# Case Study: A Nanobody Against the BRCT Domain of Arabidopsis BARD1

The target was the BRCT domain of BRCA1-associated RING domain protein 1 (BARD1) from Arabidopsis thaliana. BRCT domains commonly mediate protein-protein interactions, often with phosphorylated partners. No laboratory measurements were used: the structures and the binding outcomes alike are computational predictions.

Target sequence: EQTPAFTKELVLCGSALSKSDKKLMESLAVRFNATISRYWNPSVTHVIASTDEKGACTRTLKVLMGILNGKWIINAAWMKASLKASQPVDEEPFEI

The site was a mostly nonpolar patch. Target helices supplied Leu61, Val63, Leu64, Met65, Ile67, Leu68 and Asn69, and loops added Cys57, Arg59 and Ile96. Arg59 was the only charged residue among them.

The binder was a nanobody, a single antibody domain that recognizes its target mainly through three loops, CDR1 to CDR3. Residues are numbered sequentially along each chain, not by an antibody scheme.

Starting nanobody sequence: EVQLVESGGGLVQTGDSLRLSCAASGSKFSIYLMAWFRQAPGKQRELVARVMSDGDKDYADFAKVRFTISRDTAKQTVYLQMSSLRPEDTAVYYCAVVAGLRAYWGQGTQVTVSS

The predicted pose of the binder on its target:
């Protein structure tokens, strides 16, 4: 399906996500017509990572390249919140 | 807080070699990744090469044969050895590092390759 030229494109890259978070990402992609990339590339807009109890995430290549290229590095909770709101929510509250 | 000092740029002729250096200081965190980017006039900034703290390296296609990235962890310094330089390599070369969860950038060093 074609998207309008003015529609924000979401390219999601999961970093060390659990099986349940991977399923959540797939659901988000279908619902919001987002692209999932298994590997880092410059088109990635959001790197989605799981955090531990203290809010830390694993510093994978995906996370490091995302940081270097100024992309969103966000907690997986962003996905659940976006699905609940039926739209992608602001990223800033979930930035790691 | 992290400060990056690039050096080694200049005006050279086609076929020459140059070695760029970038020394990092002031980091309270381990430096996980060091990289070189370049930006030619009117073009987007592009990755040239990066090296991870474990020594893993990767290069842009244009750089794979002619350029070599290396780092000296004790000195917190990254190098870019450039060989067989061509006029299309003319650009400002930027050093970048990732420490903590932030990227830090140098001011850039000009490399100009004449015919």
């Amino acid at each position: 399906e074609q998207t309008p030229a003015f529609t924000k494109e979401l390219v999601l890259c999961g970093s060390a996500l659990s099986k349940s978070d991977k399923k959540l990402m797939e659901s988000l992609a279908v619902r919001f017509n987002a692209t999932i990339s298994r590997y880092w590339n410059p088109s990635v807009t959001h790197v989605i990572a799981s955090t531990d109890e203290k809010g830390a995430c694993t510093r994978t290549l995906k996370v490091l390249m995302g940081i270097l290229n100024g992309k969103w590095i966000i907690n997986a909770a962003w996905m659940k919140a976006s699905l609940k709101a039926s739209q992608p929510v602001d990223e800033e509250p979930f930035e790691i | 807080e992290v400060q990056l000092v690039e050096s080694g740029g200049g005006l050279v002729q086609t076929g020459d070699s140059l070695r760029l250096s970038c020394a990092a200081s002031g980091s309270k965190f381990s430096i996980y990744l060091m990289a070189w980017f370049r930006q030619a006039p009117g073009k987007q900034r592009e990755l040239v090469a990066r090296v991870m703290s474990d020594g893993d390296k990767d290069y842009a296609d244009f750089a794979k044969v002619r350029f070599t990235i290396s780092r000296d962890t004790a000195k917190q310094t990254v190098y870019l050895q450039m060989s067989s330089l061509r006029p299309e390599d003319t650009a400002v070369y930027y050093c970048a590092v990732v420490a903590g969860l932030r990227a830090y950038w140098g001011q850039g060093t000009q490399v100009t390759v004449s015919s």

In the starting model, CDR1 residues Tyr32 and Leu33 met target Leu64, and Tyr32 also met target Arg59. Met52 of CDR2 covered target Leu61 and Leu64. In CDR3, Val98, Leu101 and Ala103 lay along the target's Ile67 side, while framework residues Phe37 and Trp105 reached target Leu68. Each variant below is compared with the running best, which at the outset was this starting design.

1. The first variant carried two CDR1 mutations, p.Leu33Tyr and p.Ala35Gly. Leu33 rested against target Leu64, and Ala35 made slight contact with target Leu68. The pair was predicted to be severely damaging, and the running best was kept. The variant could not be placed reliably on the target, so no new contacts can be described. A likely factor is the bulk and polar hydroxyl of tyrosine in a spot that had held a compact nonpolar side chain, though the effect of Ala35 was not separated.

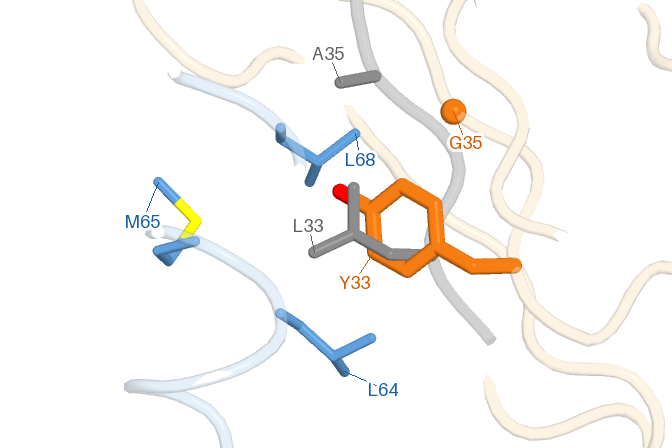
Close-up of p.Leu33Tyr and p.Ala35Gly near target Leu64, Met65 and Leu68, with the old side chains gray, the new ones orange and the target's residues blue. Throughout, dashed lines are the polar contacts of just the one model drawn; the text counts only contacts that most of the models share.

2. Two neighboring CDR3 residues changed in the next variant: p.Leu101Arg and p.Arg102Tyr. Leu101 packed against target Ile67 and Ile96, while Arg102 only grazed Ile67. The pair was predicted to be tolerated, with binding about equal to the running best, which stayed unchanged. Arg101 made light contact with target Arg59, Ile67 and Ile96, and Tyr102 still grazed Ile67. These weaker contacts do not explain why so little was lost.

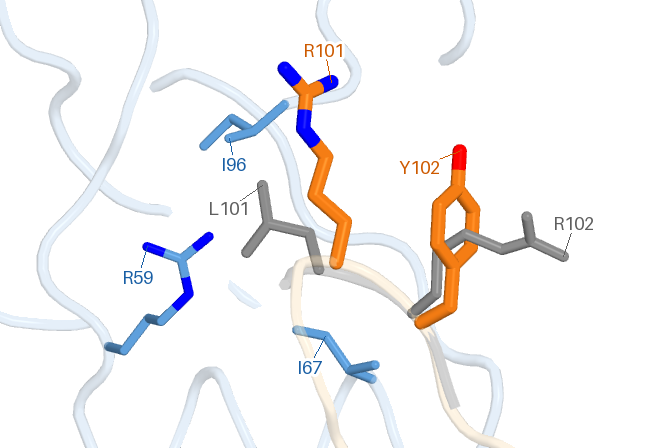
Close-up of p.Leu101Arg and p.Arg102Tyr near target Arg59, Ile67 and Ile96.

3. This variant combined p.Tyr32Ser with p.Leu33Trp in CDR1. Tyr32 lay against target Arg59 and Leu64, and Leu33 against Leu64. It was expected to be a far weaker binder, so neither mutation was carried forward. The model offered no dependable arrangement of the new side chains. Serine is too small to replace the surface tyrosine had offered, and tryptophan is much larger than leucine; either change could have contributed.

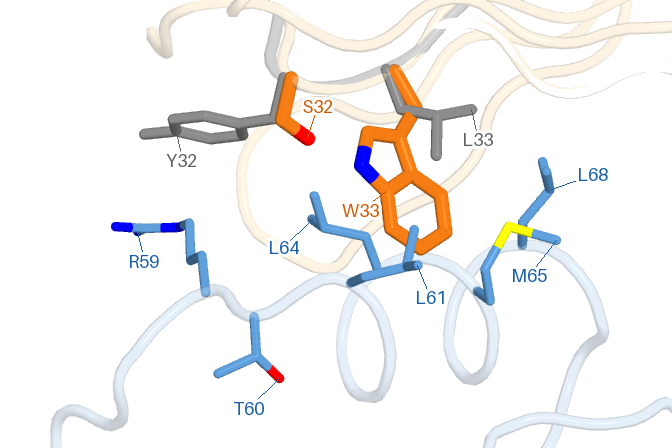
Close-up of p.Tyr32Ser and p.Leu33Trp, laid onto the earlier design's pose, near target Arg59, Leu64 and Leu68.

4. A single mutation, p.Leu101Ile, altered the CDR3 residue that packed against target Ile67 and Ile96. The change was computed to be highly unfavorable, and Leu101 was retained. No trustworthy pose emerged from which to read new contacts. Leucine and isoleucine have the same size and similar polarity, so neither property accounts for the result; the different branching of the side chain may matter, but the contacts do not settle it.

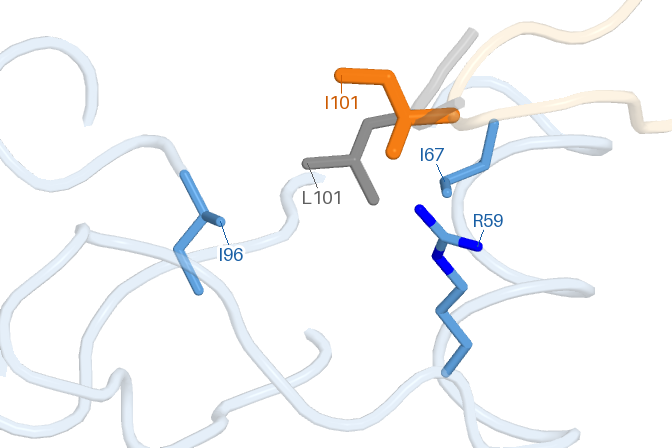
Close-up of p.Leu101Ile near target Arg59, Ile67 and Ile96.

5. Here p.Arg50Lys in CDR2 was paired with p.Val98Tyr in CDR3. Arg50 lightly touched target Leu61 and Met65, whereas Val98 nestled among target Leu64, Ile67 and Leu68. The variant was predicted to bind much more weakly and was set aside. Its placement on the target was unreliable. Tyrosine's greater bulk probably suited the small nonpolar setting of Val98 poorly, but the lysine cannot be excluded as a cause.

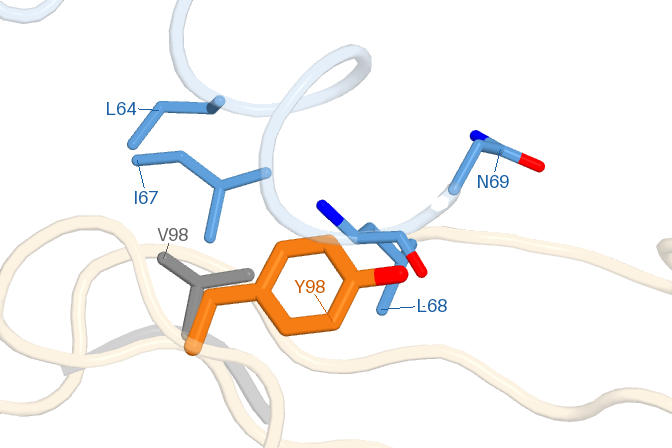
Close-up of p.Val98Tyr, laid onto the earlier design's pose, near target Leu64, Ile67 and Leu68.

6. Both mutations of this variant fell in CDR2: p.Arg50Asn and p.Met52Val. Arg50 made light contact with target Leu61 and Met65, and Met52 covered Leu61 and Leu64. Together they were predicted to be severely damaging, leaving the running best in place. The new contacts could not be modelled with confidence. Both replacements are shorter than the originals, so lost reach toward the target's helix is a plausible reason.

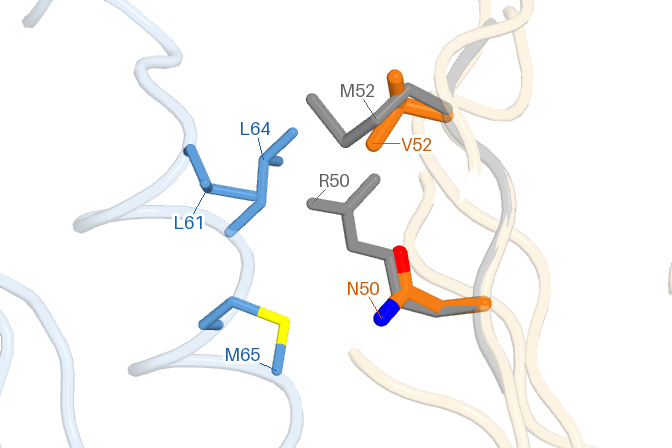
Close-up of p.Arg50Asn and p.Met52Val, laid onto the earlier design's pose, near target Leu61, Leu64 and Met65.

7. The mutation p.Arg50Lys appeared again, this time with p.Val98Pro. As before, Arg50 touched target Leu61 and Met65 lightly, and Val98 packed among Leu64, Ile67 and Leu68. The combination was computed to be unfavorable, and both original residues stayed. No firm position was found for either new side chain. Proline is nonpolar but restricts the backbone, which may have disturbed CDR3; the share owed to Lys50 is unknown.

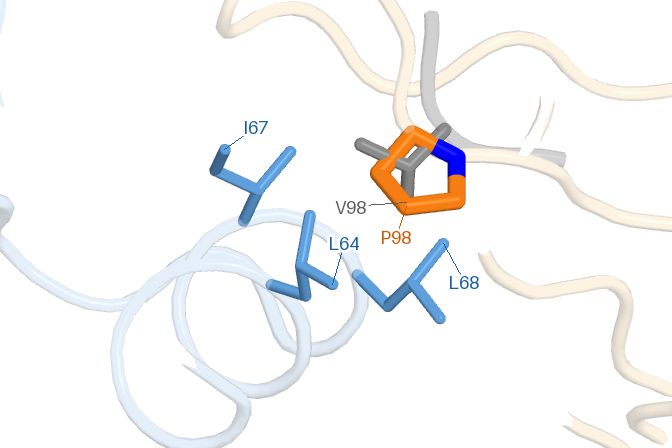
Close-up of p.Val98Pro near target Leu64, Ile67 and Leu68.

8. Only Val98 changed in this variant, through p.Val98Asn. The valine sat against target Leu64, Ile67 and Leu68. Weaker binding was predicted, and the mutation was not kept. The model did not settle on a credible pose for the variant. Asparagine is polar, and burying it against three nonpolar target side chains probably carried a cost that valine avoided.

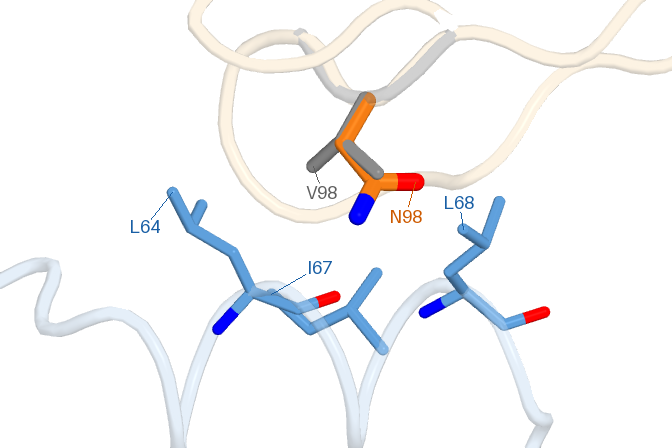
Close-up of p.Val98Asn, laid onto the earlier design's pose, near target Leu64, Ile67 and Leu68.

9. This variant joined p.Arg50Ala in CDR2 to p.Gly100Lys in CDR3. Arg50 lightly met target Leu61 and Met65, and Gly100 came close to target Arg59. The pair was expected to make a weaker binder, and the running best was unchanged. Contacts for the new residues could not be assigned. Alanine removes most of the arginine side chain, and lysine adds positive charge near Arg59; the test does not show which mattered.

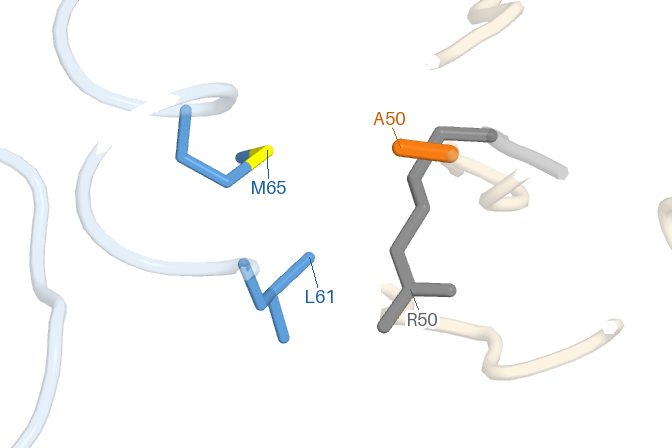
Close-up of p.Arg50Ala near target Leu61 and Met65.

10. The lone mutation p.Leu33Thr returned to the CDR1 residue that packed against target Leu64. It was predicted to be severely damaging, so Leu33 remained. As modelled, the variant had no reliable seat on the target. Threonine is smaller and more polar than leucine, a likely disadvantage beside a leucine.

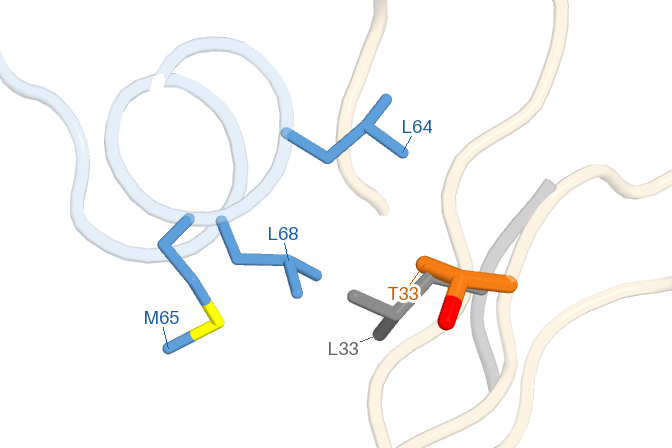
Close-up of p.Leu33Thr near target Leu64, Met65 and Leu68.

11. Adjacent CDR1 residues changed together in p.Tyr32Asp and p.Leu33Ile. Tyr32 lay against target Arg59 and Leu64, and Leu33 against Leu64. This variant was predicted to bind far more tightly, and both mutations entered the new running best. Asp32 formed a salt bridge with target Arg59 while still meeting Leu64, and Ile33 reached both Leu64 and Leu68. Elsewhere, Leu101 gained contact with Arg59, while Met52 lost its packing on Leu64. The pairing of opposite charges probably helped, although the two mutations were not tested apart here.

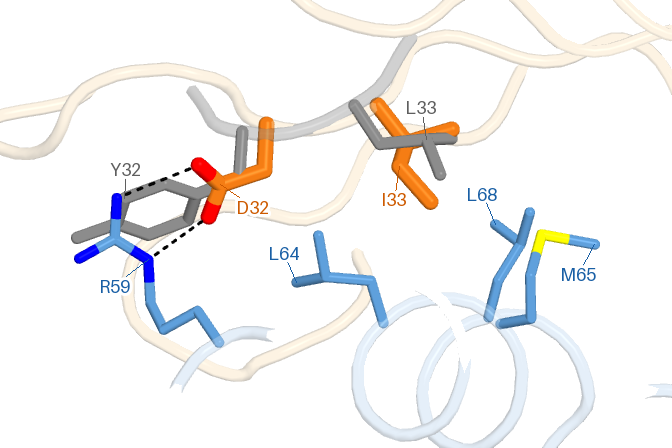
Close-up of p.Tyr32Asp and p.Leu33Ile near target Arg59, Leu64 and Leu68.

12. Added to that design were p.Ser30Gly in CDR1 and p.Gly100Arg in CDR3. Neither original residue held a steady contact with the target. The pair was predicted to be advantageous, and both mutations were carried forward. Gly30 and Arg100 made no lasting target contact either. Met52 and Val98 now packed against target Leu64, while Ala103 lost Ile67. These shifts do not show how the mutations acted, or which one mattered.

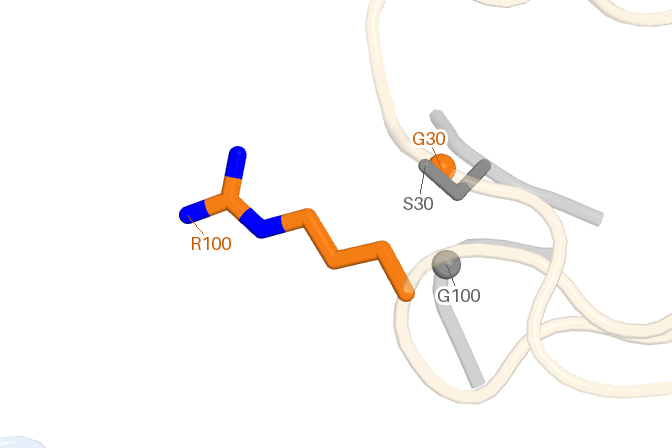
Close-up of p.Ser30Gly and p.Gly100Arg, with no target residue close enough to be drawn.

13. The next variant combined p.Asp32Tyr, restoring the original CDR1 residue, with p.Arg50Lys. Asp32 paired with target Arg59 and also met Leu64; Arg50 by now packed against target Leu61. A far weaker binder was expected, and the running best stood. No dependable pose was available for comparison. Loss of the negative charge facing Arg59 is a likely contributor, with Lys50 a possible second one.

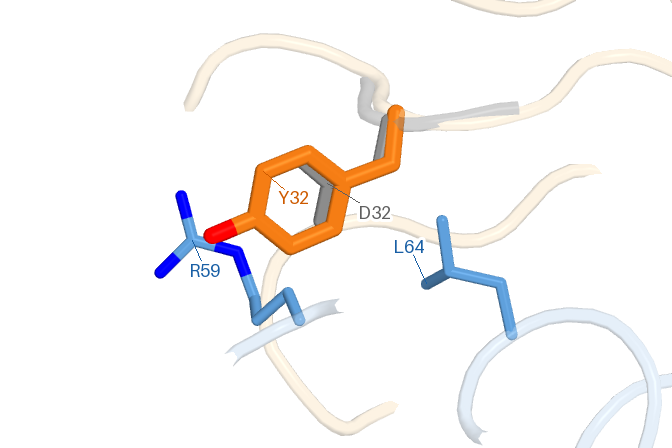
Close-up of p.Asp32Tyr, laid onto the earlier design's pose, near target Arg59 and Leu64.

14. The mutations p.Ile33Pro in CDR1 and p.Val97Leu in CDR3 were made together. Ile33 packed against target Leu64 and Leu68, and Val97 only brushed Leu68. Their combined effect was computed to be highly unfavorable, and neither was kept. The variant's contacts could not be resolved. Proline's backbone restriction may have disrupted CDR1, but the contribution of Leu97 remains open.

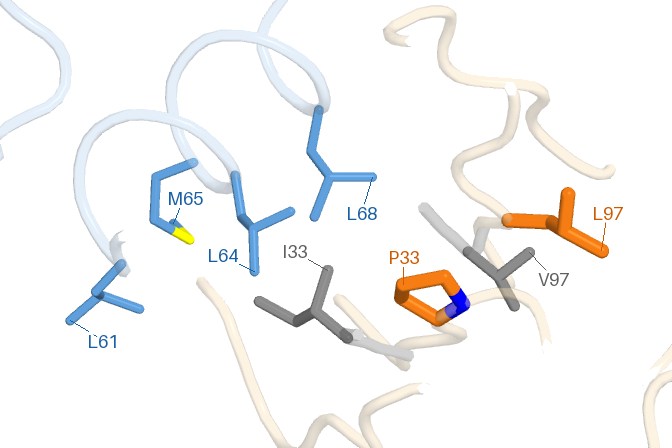
Close-up of p.Ile33Pro and p.Val97Leu near target Leu64 and Leu68.

15. In this variant, p.Asp32Ala accompanied p.Ala35Arg, both in CDR1. Asp32 held its salt bridge with target Arg59 and touched Leu64, while Ala35 lightly met target Leu68. Much weaker binding was predicted, and both residues were left as they were. The modelled placement was not reliable. The variant gave up the charge that paired with Arg59 and put a large, charged side chain near Leu68, and either change could be responsible.

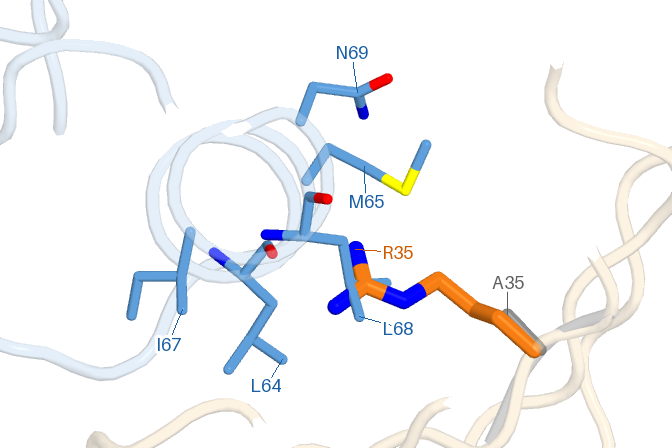
Close-up of p.Ala35Arg, laid onto the earlier design's pose, near target Leu64, Ile67 and Leu68.

16. A single mutation, p.Ile33Leu, restored the starting residue at position 33 while leaving Asp32 in place. Ile33 packed against target Leu64 and Leu68. The variant was predicted to bind more weakly, and Ile33 was retained. Leu33 kept Leu64 but lost Leu68, although Ala103 gained contact with Ile67 and Leu68. Since the two side chains are equally large and nonpolar, the difference in shape is the likelier reason.

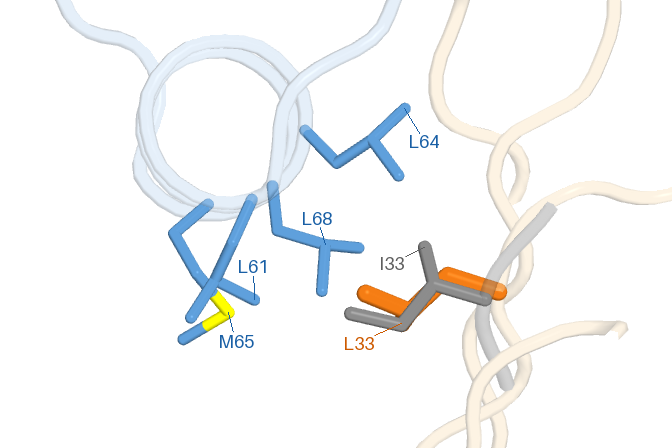
Close-up of p.Ile33Leu near target Leu61, Leu64 and Leu68.

17. The mutation p.Asp58Gly changed a CDR2 residue that had no steady contact with the target. It was computed to be favorable, and the glycine was adopted. Gly58 made no steady contact either. The mutation removed a negative charge and a side chain, but the contacts do not reveal why that should help.

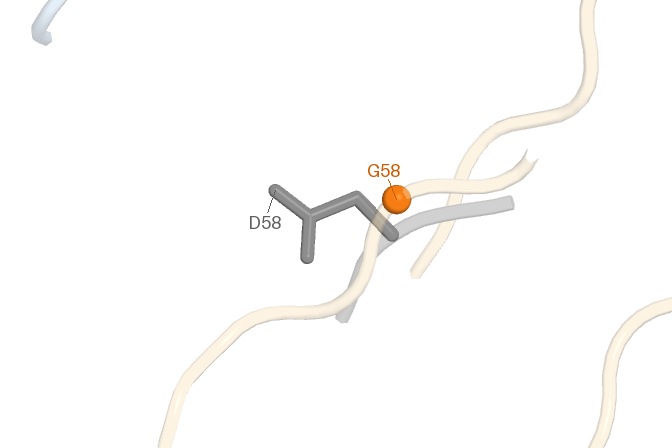
Close-up of p.Asp58Gly, with no target residue close enough to be drawn.

The overall best was therefore the last variant, carrying p.Ser30Gly, p.Tyr32Asp, p.Leu33Ile, p.Asp58Gly and p.Gly100Arg. It was predicted to bind far more tightly than the starting design.

Final nanobody sequence: EVQLVESGGGLVQTGDSLRLSCAASGSKFGIDIMAWFRQAPGKQRELVARVMSDGDKGYADFAKVRFTISRDTAKQTVYLQMSSLRPEDTAVYYCAVVARLRAYWGQGTQVTVSS

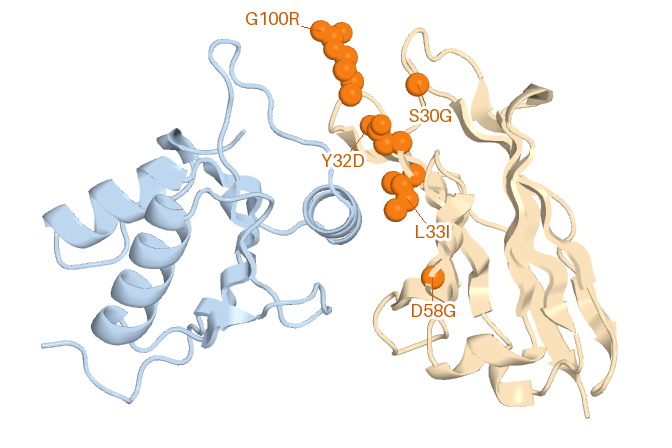
The whole final complex, with the target pale blue, the binder pale orange and the side chains that differ from the start shown as orange spheres.

What this target wants from a binder, as far as the predictions show, is a nonpolar surface with one well-placed negative charge. At position 32, they favor aspartate facing target Arg59; both variants that removed it were expected to be much weaker, though each carried a second mutation. At position 33, they favor isoleucine against target Leu64 and Leu68. Leucine was the nearest substitute, threonine did badly alone, and tyrosine, tryptophan and proline did badly in combinations.

Position 98 calls for a compact nonpolar side chain. Valine met target Leu64, Ile67 and Leu68, and asparagine was unfavorable by itself. Methionine at 52 covered target Leu61 and Leu64, and arginine at 50 came to rest on Leu61. Every variant that altered Arg50 was predicted to be worse, but always alongside another mutation, so keeping it is a cautious choice. Small alanine at 35 also seems best left alone, on similarly mixed evidence. Phe37 and Leu47 of the framework completed the final contacts, on target Leu68 and Met65, and were never varied.

Position 101 resists a simple rule: leucine served well, isoleucine was strongly disfavored, and arginine was tolerated alongside Tyr102. Away from direct contact, the predictions favor glycine at 58, and glycine at 30 together with arginine at 100, for reasons the contacts leave unexplained. What they advise against is polar or oversized side chains facing the leucine-rich helix, proline at 33 or 98, and loss of the charge opposite Arg59.